Scientist: The target is the Staphylococcus aureus ribonuclease P protein component: MLLEKAYRIKKNADFQRIYKKGHSVANRQFVVYTCNNKEIDHFRLGISVSKKLGNAVLRNKIKRAIRENFKVHKSHILAKDIIVIARQPAKDMTTLQIQNSLEHVLKIAKVFNKKIK

The starting antibody Fv is: VH: QVKLQQSGAEFVKAGASVKLSCKTSGYDIEYLEIHWVKQSPGQGLEWIGEIMPKYGMTNYNQKFKGKATLTVDKSSSTAYMHLNSLTSEDSAVYYCTSMLGEFDSWGQGTTVTVSS VL: DIELTQSPLSLPVSLGDQASISCTSSQSLSTSDYPTYFHWYLQKPGQSPKLLIYTVSNRLSGVPDRFSGSGSGTDFTLKISRVEAADLGIYFCSQGLNRIVTFGGGTKLEIK

This is the structural model for those sequences.
Amino acid sequence: MLLEKAYRIKKNADFQRIYKKGHSVANRQFVVYTCNNKEIDHFRLGISVSKKLGNAVLRNKIKRAIRENFKVHKSHILAKDIIVIARQPAKDMTTLQIQNSLEHVLKIAKVFNKKIK
Amino acid sequence: QVKLQQSGAEFVKAGASVKLSCKTSGYDIEYLEIHWVKQSPGQGLEWIGEIMPKYGMTNYNQKFKGKATLTVDKSSSTAYMHLNSLTSEDSAVYYCTSMLGEFDSWGQGTTVTVSS
Amino acid sequence: DIELTQSPLSLPVSLGDQASISCTSSQSLSTSDYPTYFHWYLQKPGQSPKLLIYTVSNRLSGVPDRFSGSGSGTDFTLKISRVEAADLGIYFCSQGLNRIVTFGGGTKLEIK
């Protein structure tokens, strides 16, 4: 089950605003920008995976793994604008490794309203 | 690991300009924040500003607006800082850095010496 | 600008001592909406600063667990439980509230 379109950041202007006004944290595999948005009642997710990281098949695999992580935690993620940027080490990760790394960095970014086991 | 390799020492006269370089490797420069920091003897660290290459966005410390200009050449994976109208107060070590959590990396620094 | 004041400016220790470094902010760095963007760096002689602890208390990979960071609001502390020779140098705090970065003046950790 994919995330609904309402949960996706697509406009370039939204990405620019979040990069300019938001804040970031990172771990080895991901950078996470977060930005408060009083106009939403649920999170919105943007995903950036560099073309230099791999071909379209690999990039889409990483994007899907990130979206699945957010779907699994949907009810526990605060109503914020969130951009996830995949870094080079993510290219060799399994879906489970991606999930564990995202939970680590998202906890640091303070985007959960409840503790994630 | 992001690696930041800075250009060599600069010896310049007051009133001149200098352009410092910071070559990145290990990650796609489009997805880095490149920050610049001044370290003066006895004054510690001062943040100059940042550039986000993907959208060409810059953010400057108000103190350095008009003094410093940050740019990036994506094709060479190199960030630049241009300092104009140099005075003796601009003599310092200048660092480029990627200040993002576990991947915060610093260049080795470039010493700028301004003579009258 | 948010000012960070470090104390002490110089901290002489013997190897194996516990060390404690304070950093006080001119205004609260705590928000309900974001992590506290407060960090600790070590600069060894002749080297660039290196990140030790980010967002108050998170150690960077490879930083020994004898380093711990704590604090909230305006008051932050770095503790080193057992100082080793590799820990000597100048420690800086930093903050990034509202995307504007400032640094503390530094604390020199040195041998008695």
């Amino acid at each position: 089950m994919l995330l609904e379109k309402a949960y996706r950041i697509k406009k370039n202007a939204d990405f620019q605003r979040i990069y300019k006004k938001g804040h970031s944290v990172a771990n080895r595999q991901f950078v996470v920008y977060t930005c408060n948005n009083k106009e939403i009642d649920h999170f919105r997710l943007g995903i950036s995976v560099s073309k230099k990281l791999g071909n379209a098949v690999l990039r889409n695999k990483i994007k899907r793994a990130i979206r699945e992580n957010f779907k699994v935690h949907k009810s526990h993620i605060l109503a914020k604008d969130i951009i996830v940027i995949a870094r080079q080490p993510a290219k060799d990760m399994t879906t489970l490794q991606i999930q564990n790394s995202l939970e680590h960095v998202l906890k640091i970014a303070k985007v959960f309203n409840k503790k994630i086991k | 690991q992001v690696k930041l390799q800075q250009s060599g020492a600069e010896f310049v006269k007051a009133g001149a300009s200098v352009k410092l370089s910071c070559k990145t490797s290990g990650y796609d420069i489009e997805y880095l924040e490149i920050h610049w920091v001044k370290q003066s003897p006895g004054q510690g660290l001062e943040w100059i500003g940042e550039i986000m290459p993907k959208y060409g966005m810059t953010n400057y410390n108000q103190k350095f607006k008009g003094k410093a200009t940050l740019t990036v050449d994506k094709s060479s994976s190199t960030a630049y800082m241009h300092l104009n109208s140099l005075t003796s107060e601009d003599s310092a070590v200048y660092y480029c850095t990627s200040m993002l959590g576990e991947f915060d990396s610093w260049g080795q620094g470039t010493t700028v010496t301004v003579s009258s | 600008d948010i000012e960070l004041t470090q104390s002490p400016l110089s901290l002489p220790v013997s190897l194996g001592d516990q060390a404690s470094i304070s950093c006080t902010s001119s205004q609260s760095l705590s928000t309900s909406d974001y992590p506290t963007y407060f960090h600790w760096y070590l600069q060894k002689p002749g080297q660039s600063p290196k990140l030790l602890i980010y967002t108050v208390s998170n150690r960077l990979s490879g930083v020994p667990d004898r380093f711990s960071g704590s604090g909230s609001g305006t008051d932050f502390t770095l503790k080193i439980s057992r100082v080793e020779a590799a820990d000597l140098g100048i420690y800086f705090c930093s903050q990034g509230l509202n995307r504007i970065v400032t640094f503390g003046g530094g604390t020199k950790l040195e041998i008695k």

Where do they meet?

Colleague: The heavy chain covers target strands bearing Ala26, Tyr33 and Ile85, and a helix bearing Tyr19. The light chain reaches His23, Asn36 and Ile108. All structures and binding effects here are computed predictions, not measurements. Numbering is sequential along each chain, and residues without a chain label are the target's. The template is the best design so far.

Scientist: Heavy-chain Tyr27, in CDR-H1, lies against Arg87 and Gln88; light-chain Pro35, in CDR-L1, against Ala109 and Lys110. How does heavy-chain Tyr27Phe/light-chain Pro35His affect the bound state?

Colleague: It is predicted to be greatly destabilised. No reliable pose emerges, so contacts cannot say why.

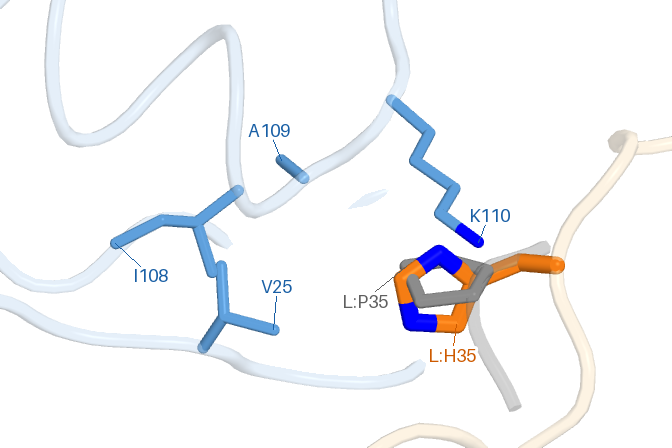
Light-chain Pro35His near Ala109 and Lys110, with the old side chain gray, the new orange and target residues blue. These views use one predicted model apiece and draw its polar contacts as dashes; some don't hold up in repeat predictions, and the text doesn't count them.

Scientist: Heavy-chain Asp28 bonds to Ser50 and Lys52, heavy-chain Met52 touches Tyr19, and light-chain framework Tyr54 touches Ile108. Does heavy-chain Asp28Met/Met52Arg with light-chain Tyr54Ile weaken or strengthen the grip?

Colleague: It weakens the predicted grip sharply. The arginine bonds to the target's backbone, but losing the aspartate's hydrogen bond and salt bridge, plus the Ile108 contact, may outweigh that.

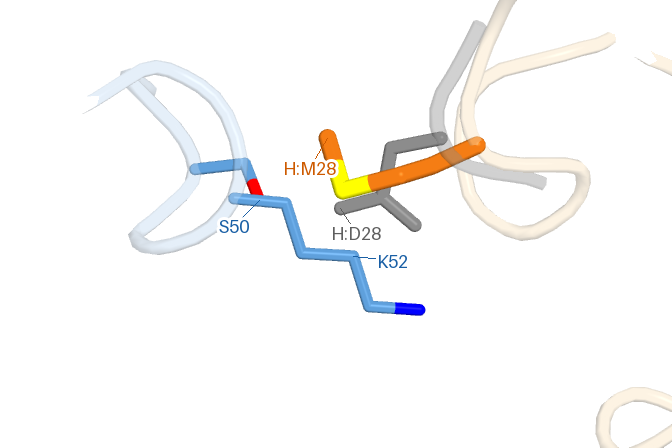
Heavy-chain Asp28Met beside Ser50 and Lys52.

Scientist: Heavy-chain Gly101, in CDR-H3, grazes Ala26. Would heavy-chain Tyr27Trp/Gly101Ala, which also changes the ring beside Arg87, compromise the hold?

Colleague: Unlikely; the predicted hold stays about the same, so the template stands. Added packing against Ala86 and Ala26 may be offset by losses elsewhere, including the Lys52 salt bridge.

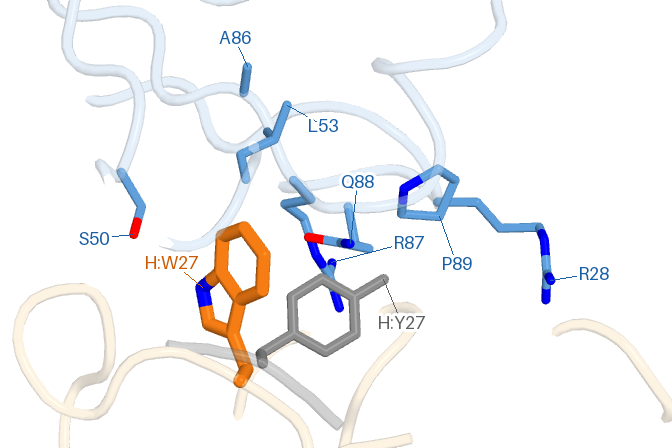
Heavy-chain Tyr27Trp beside Ala86, Arg87 and Gln88.

Scientist: Heavy-chain Phe103 meets Arg28 and Arg87, light-chain Asp33 bonds to Asn36 and Lys80, and light-chain Tyr54 covers Ile108. Does heavy-chain Phe103Ala with light-chain Asp33Thr/Tyr54Phe outperform the template?

Colleague: No, it is predicted to underperform badly. Shrinking a ring to a methyl group could leave a gap, but there is no dependable pose to check.

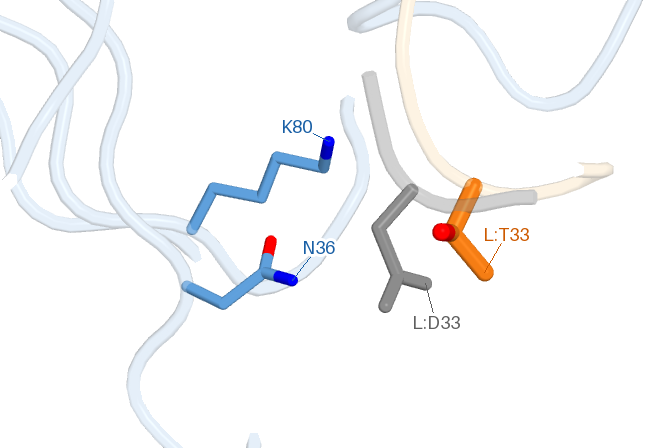
Light-chain Asp33Thr near Asn36 and Lys80, overlaid on the template's pose.

Scientist: Light-chain Tyr37 and Tyr54 rest on His23 and Ile108 respectively; heavy-chain Thr58 has no lasting contact. What does heavy-chain Thr58Val with light-chain Tyr37His/Tyr54Asn do to the bound state?

Colleague: The modelled complex is destabilised. The new histidine hydrogen-bonds to His23, but the small, polar asparagine leaves Ile108, possibly sacrificing useful hydrophobic packing.

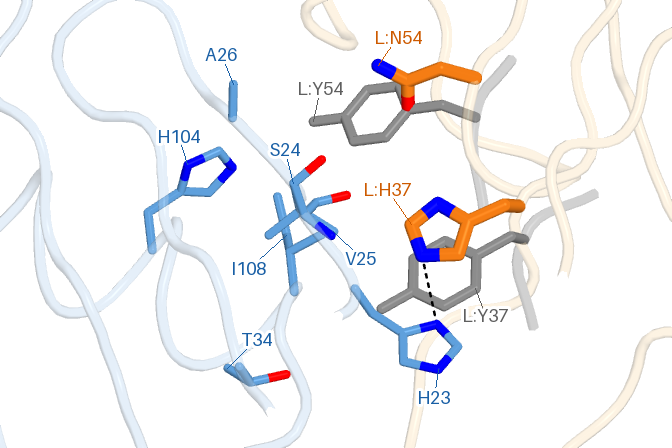
Light-chain Tyr37His/Tyr54Asn with His23 and Ile108.

Scientist: Heavy-chain Met57, in CDR-H2, lies along Gln16 and Lys20; light-chain Gly96, in CDR-L3, skims His23. Does heavy-chain Met57Phe/light-chain Gly96Ser loosen or tighten the grip?

Colleague: It tightens the predicted grip, and this becomes the template. Both positions keep their partners. A rigid ring may fit the helix better than flexible methionine, though neither mutation is isolated.

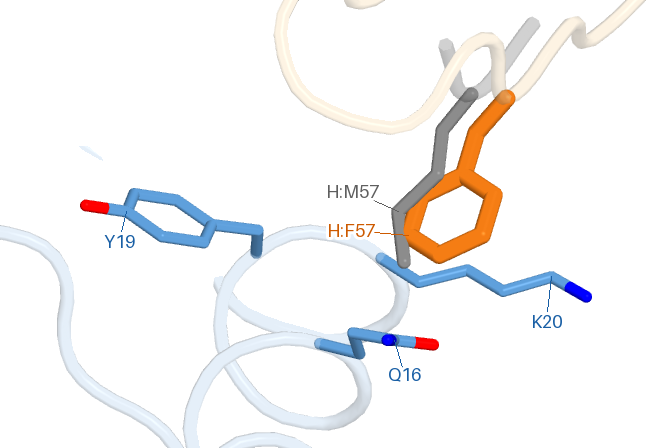
Heavy-chain Met57Phe beside Gln16, Tyr19 and Lys20.

Scientist: Here light-chain Tyr37 touches His23, while light-chain Tyr54 touches Ile108 and bonds to Ala26's backbone. Would light-chain Tyr37Gln/Tyr54Gln compromise the hold?

Colleague: Yes, a weaker hold is expected. The glutamines preserve the His23 contact and backbone bond but lose Ile108, again suggesting that nonpolar packing matters there.

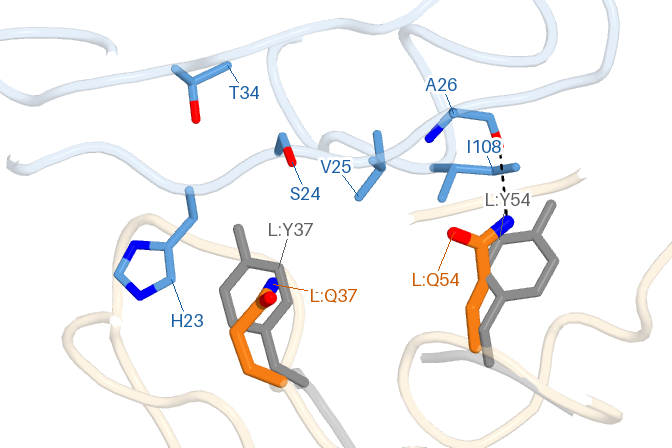
Light-chain Tyr37Gln/Tyr54Gln with His23, Ala26 and Ile108.

Scientist: Light-chain Asn58, in CDR-L2, also touches Ile108, and light-chain Ser96 brushes His23. Is it fair to say light-chain Asn58Asp/Ser96Asp outperforms the template?

Colleague: No, predicted binding is far poorer. The pose changes, with light-chain Asp58 disengaged and light-chain Asp96 just reaching Arg28. Stripping water from two carboxylates may make the original pose too costly.

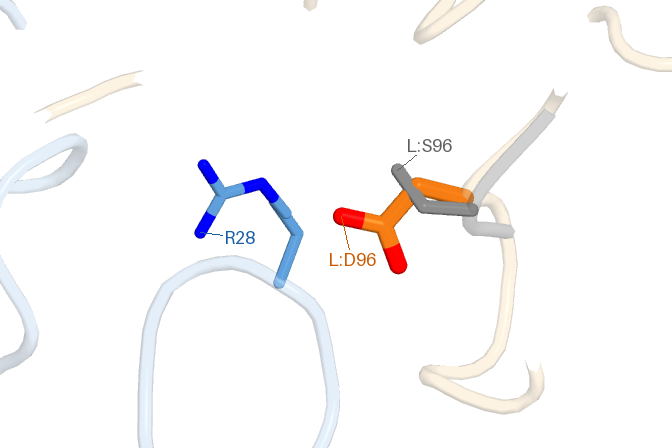
Light-chain Ser96Asp near Arg28, with the template overlaid on the new pose.

Scientist: Heavy-chain Tyr31 contacts Ser48, Ser50 and Ile85; heavy-chain Leu100 skims Ser24, Ala26 and Tyr33. How does heavy-chain Tyr31Phe/Leu100Thr, with light-chain Ser96Leu beside His23, affect the bound state?

Colleague: It is essentially unaltered in the prediction, so the template stays. Phenylalanine keeps the same partners, threonine settles against Ser24 and Val25, and leucine hardly reaches His23. The tyrosine's hydroxyl seems dispensable here.

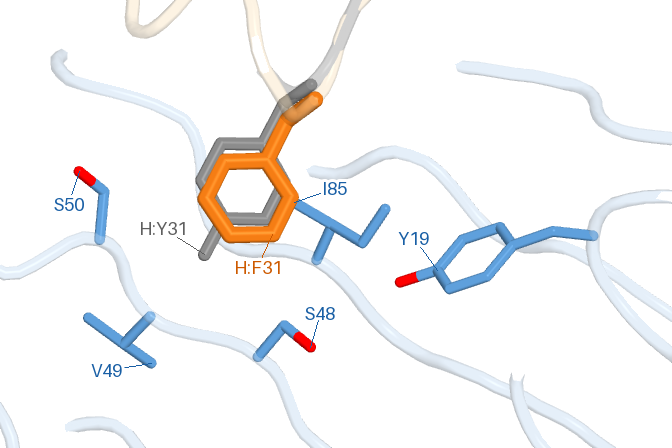
Heavy-chain Tyr31Phe among Ser48, Ser50 and Ile85.

Scientist: Heavy-chain Phe103 contacts Asn27, Arg28 and Arg87; light-chain Tyr34 touches Thr34 and bonds to Asn36's backbone; light-chain Asn58 meets Ile108. Does heavy-chain Phe103Leu with light-chain Tyr34Glu/Asn58Tyr weaken or strengthen the grip?

Colleague: It strengthens the computed grip, and all three carry forward. Leucine nestles against Ala26, Val31 and Arg87, and the new tyrosine against Ile108, while glutamate makes only glancing contacts. Better hydrophobic fit may outweigh the lost Asn36 bonds.

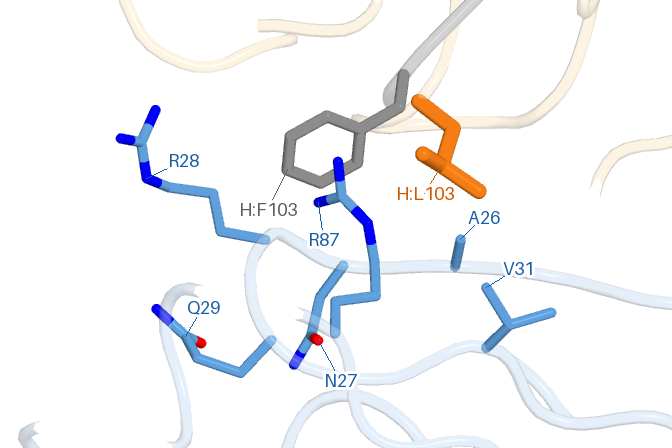
Heavy-chain Phe103Leu among Ala26, Arg28, Val31 and Arg87.

Scientist: Heavy-chain Glu33 bonds to the target's Tyr33, heavy-chain Met52 touches Tyr19, and heavy-chain Gly101 grazes Ala26. Would heavy-chain Glu33Arg/Met52Phe/Gly101Ser compromise the hold?

Colleague: Unlikely; it is predicted to tighten, making this the template. Arginine bonds to Tyr33 and Tyr19's backbone, phenylalanine rests on Tyr19, and serine bonds to Ala26's backbone. Satisfying exposed backbone groups plausibly helps, though the credit cannot be divided.

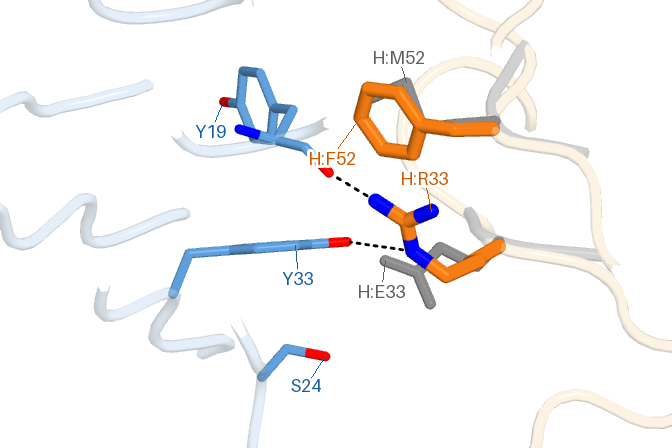
Heavy-chain Glu33Arg/Met52Phe beside the target's Tyr19 and Tyr33.

Scientist: Heavy-chain Tyr27 now touches Val31 and Arg87, heavy-chain Ser101 has that Ala26 bond, and light-chain Tyr54 meets Ile108. Does heavy-chain Tyr27His/Ser101Leu with light-chain Tyr54Leu outperform the template?

Colleague: No, it is expected to underperform. Histidine bonds to Arg87, but the leucines give up the Ala26 bond and the Ile108 contact; either loss could be responsible.

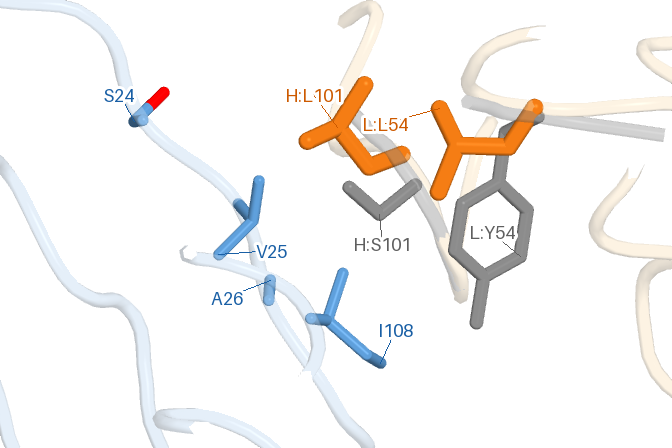
Heavy-chain Ser101Leu/light-chain Tyr54Leu near Ala26 and Ile108.

Scientist: With heavy-chain Tyr27 on Val31 and Arg87, and light-chain Tyr37 on His23, how would you characterise the impact of heavy-chain Tyr27Trp/light-chain Tyr37Asn?

Colleague: Predicted stability is about the same, and the template remains. Tryptophan keeps both partners, while asparagine swaps packing on His23 for a hydrogen bond, perhaps an even trade.

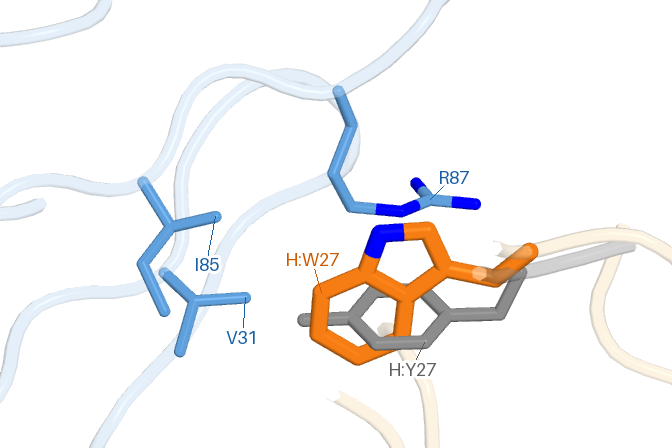
Heavy-chain Tyr27Trp beside Val31 and Arg87.

Scientist: Heavy-chain Tyr31 touches Tyr19 and Ile85 and bonds to Ser48, heavy-chain Tyr27 sits as before, and light-chain Glu34 only brushes the Asn36 region. Does heavy-chain Tyr27Trp/Tyr31Trp with light-chain Glu34Tyr weaken or strengthen the grip?

Colleague: Neither; the modelled grip is essentially unchanged, so nothing carries forward. The tryptophans retain the packing and bonds to Asn36 return, possibly balancing those lost to Ser48 and Ser50.

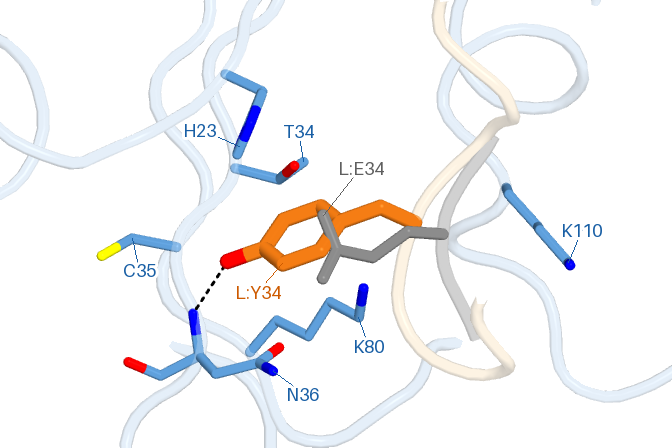
Light-chain Glu34Tyr near the target's Thr34 and Asn36.

Scientist: Heavy-chain Arg33 bonds to Tyr33 and the backbone of Tyr19, which heavy-chain Phe52 also touches. Would heavy-chain Arg33Trp/Phe52Leu compromise the hold?

Colleague: Unlikely; the expected hold is similar, and the template is kept. Tryptophan also bonds to Tyr19's backbone, and leucine still touches that residue, so donating a hydrogen bond may matter more than charge.

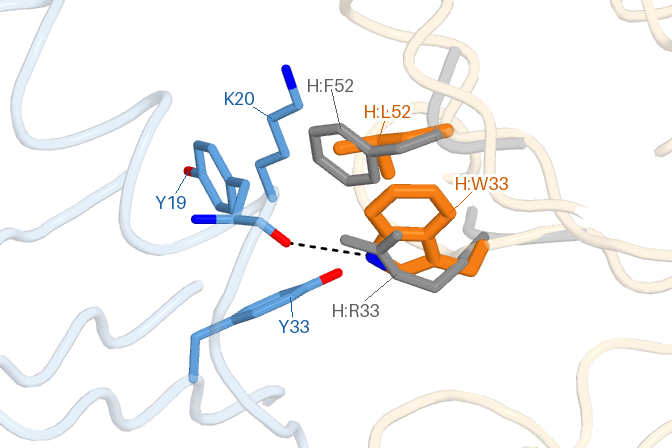
Heavy-chain Arg33Trp/Phe52Leu with the target's Tyr19 and Tyr33.

Scientist: Heavy-chain Tyr55 bonds to Asn12 and lies on Gln16 and Tyr19, light-chain Asp33 engages Lys80, and light-chain Tyr58 meets Ile108. Does heavy-chain Tyr55Asp with light-chain Asp33Glu/Tyr58Arg outperform the template?

Colleague: No, predicted binding is on par. Glutamate keeps the backbone bond to Lys80 and reaches Leu78, and arginine still meets Ile108. The new aspartate scarcely reaches Gln16; the contacts don't clearly explain why that is tolerated.

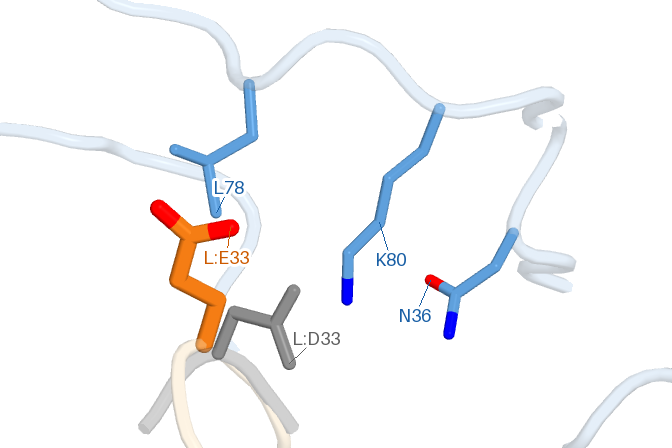
Light-chain Asp33Glu beside Leu78 and Lys80.

Scientist: Which design comes out best?

Colleague: The one carrying heavy-chain Glu33Arg/Met52Phe/Met57Phe/Gly101Ser/Phe103Leu and light-chain Tyr34Glu/Asn58Tyr/Gly96Ser, predicted to bind far better than the start: VH: QVKLQQSGAEFVKAGASVKLSCKTSGYDIEYLRIHWVKQSPGQGLEWIGEIFPKYGFTNYNQKFKGKATLTVDKSSSTAYMHLNSLTSEDSAVYYCTSMLSELDSWGQGTTVTVSS VL: DIELTQSPLSLPVSLGDQASISCTSSQSLSTSDEPTYFHWYLQKPGQSPKLLIYTVSYRLSGVPDRFSGSGSGTDFTLKISRVEAADLGIYFCSQSLNRIVTFGGGTKLEIK

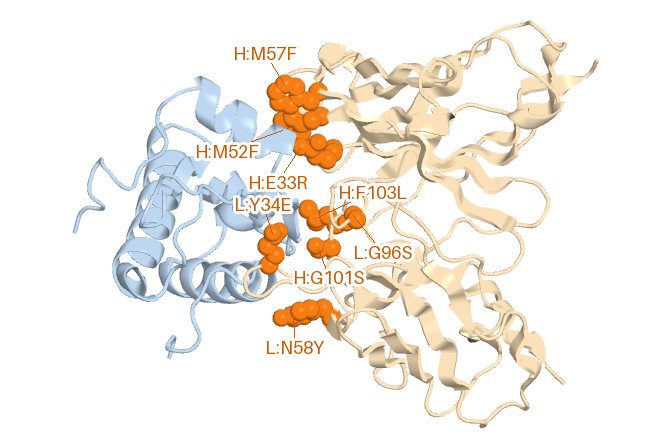
The final complex, with the target pale blue, the binder pale orange and mutated side chains as orange spheres.

Scientist: What does this target want from a binder?

Colleague: The predictions favor hydrophobic packing combined with hydrogen bonds to the target's backbone, though mutations always come in groups, so individual roles are inferred. At the Tyr19 helix, that means an aromatic at heavy-chain 57, a hydrophobic residue at heavy-chain 52 and a donor at heavy-chain 33. Around Ala26, it means serine at heavy-chain 101 and leucine at heavy-chain 103. Tyrosine or tryptophan suits heavy-chain 27 and 31, heavy-chain Asp28 pairs with Lys52, and tyrosines at light-chain 54 and 58 cover Ile108.

They argue against replacing light-chain Tyr54, since every design that does so fares worse. Also avoid paired aspartates at light-chain 58 and 96, and be wary of light-chain Pro35His and heavy-chain Phe103Ala, each part of a design with no reliable pose.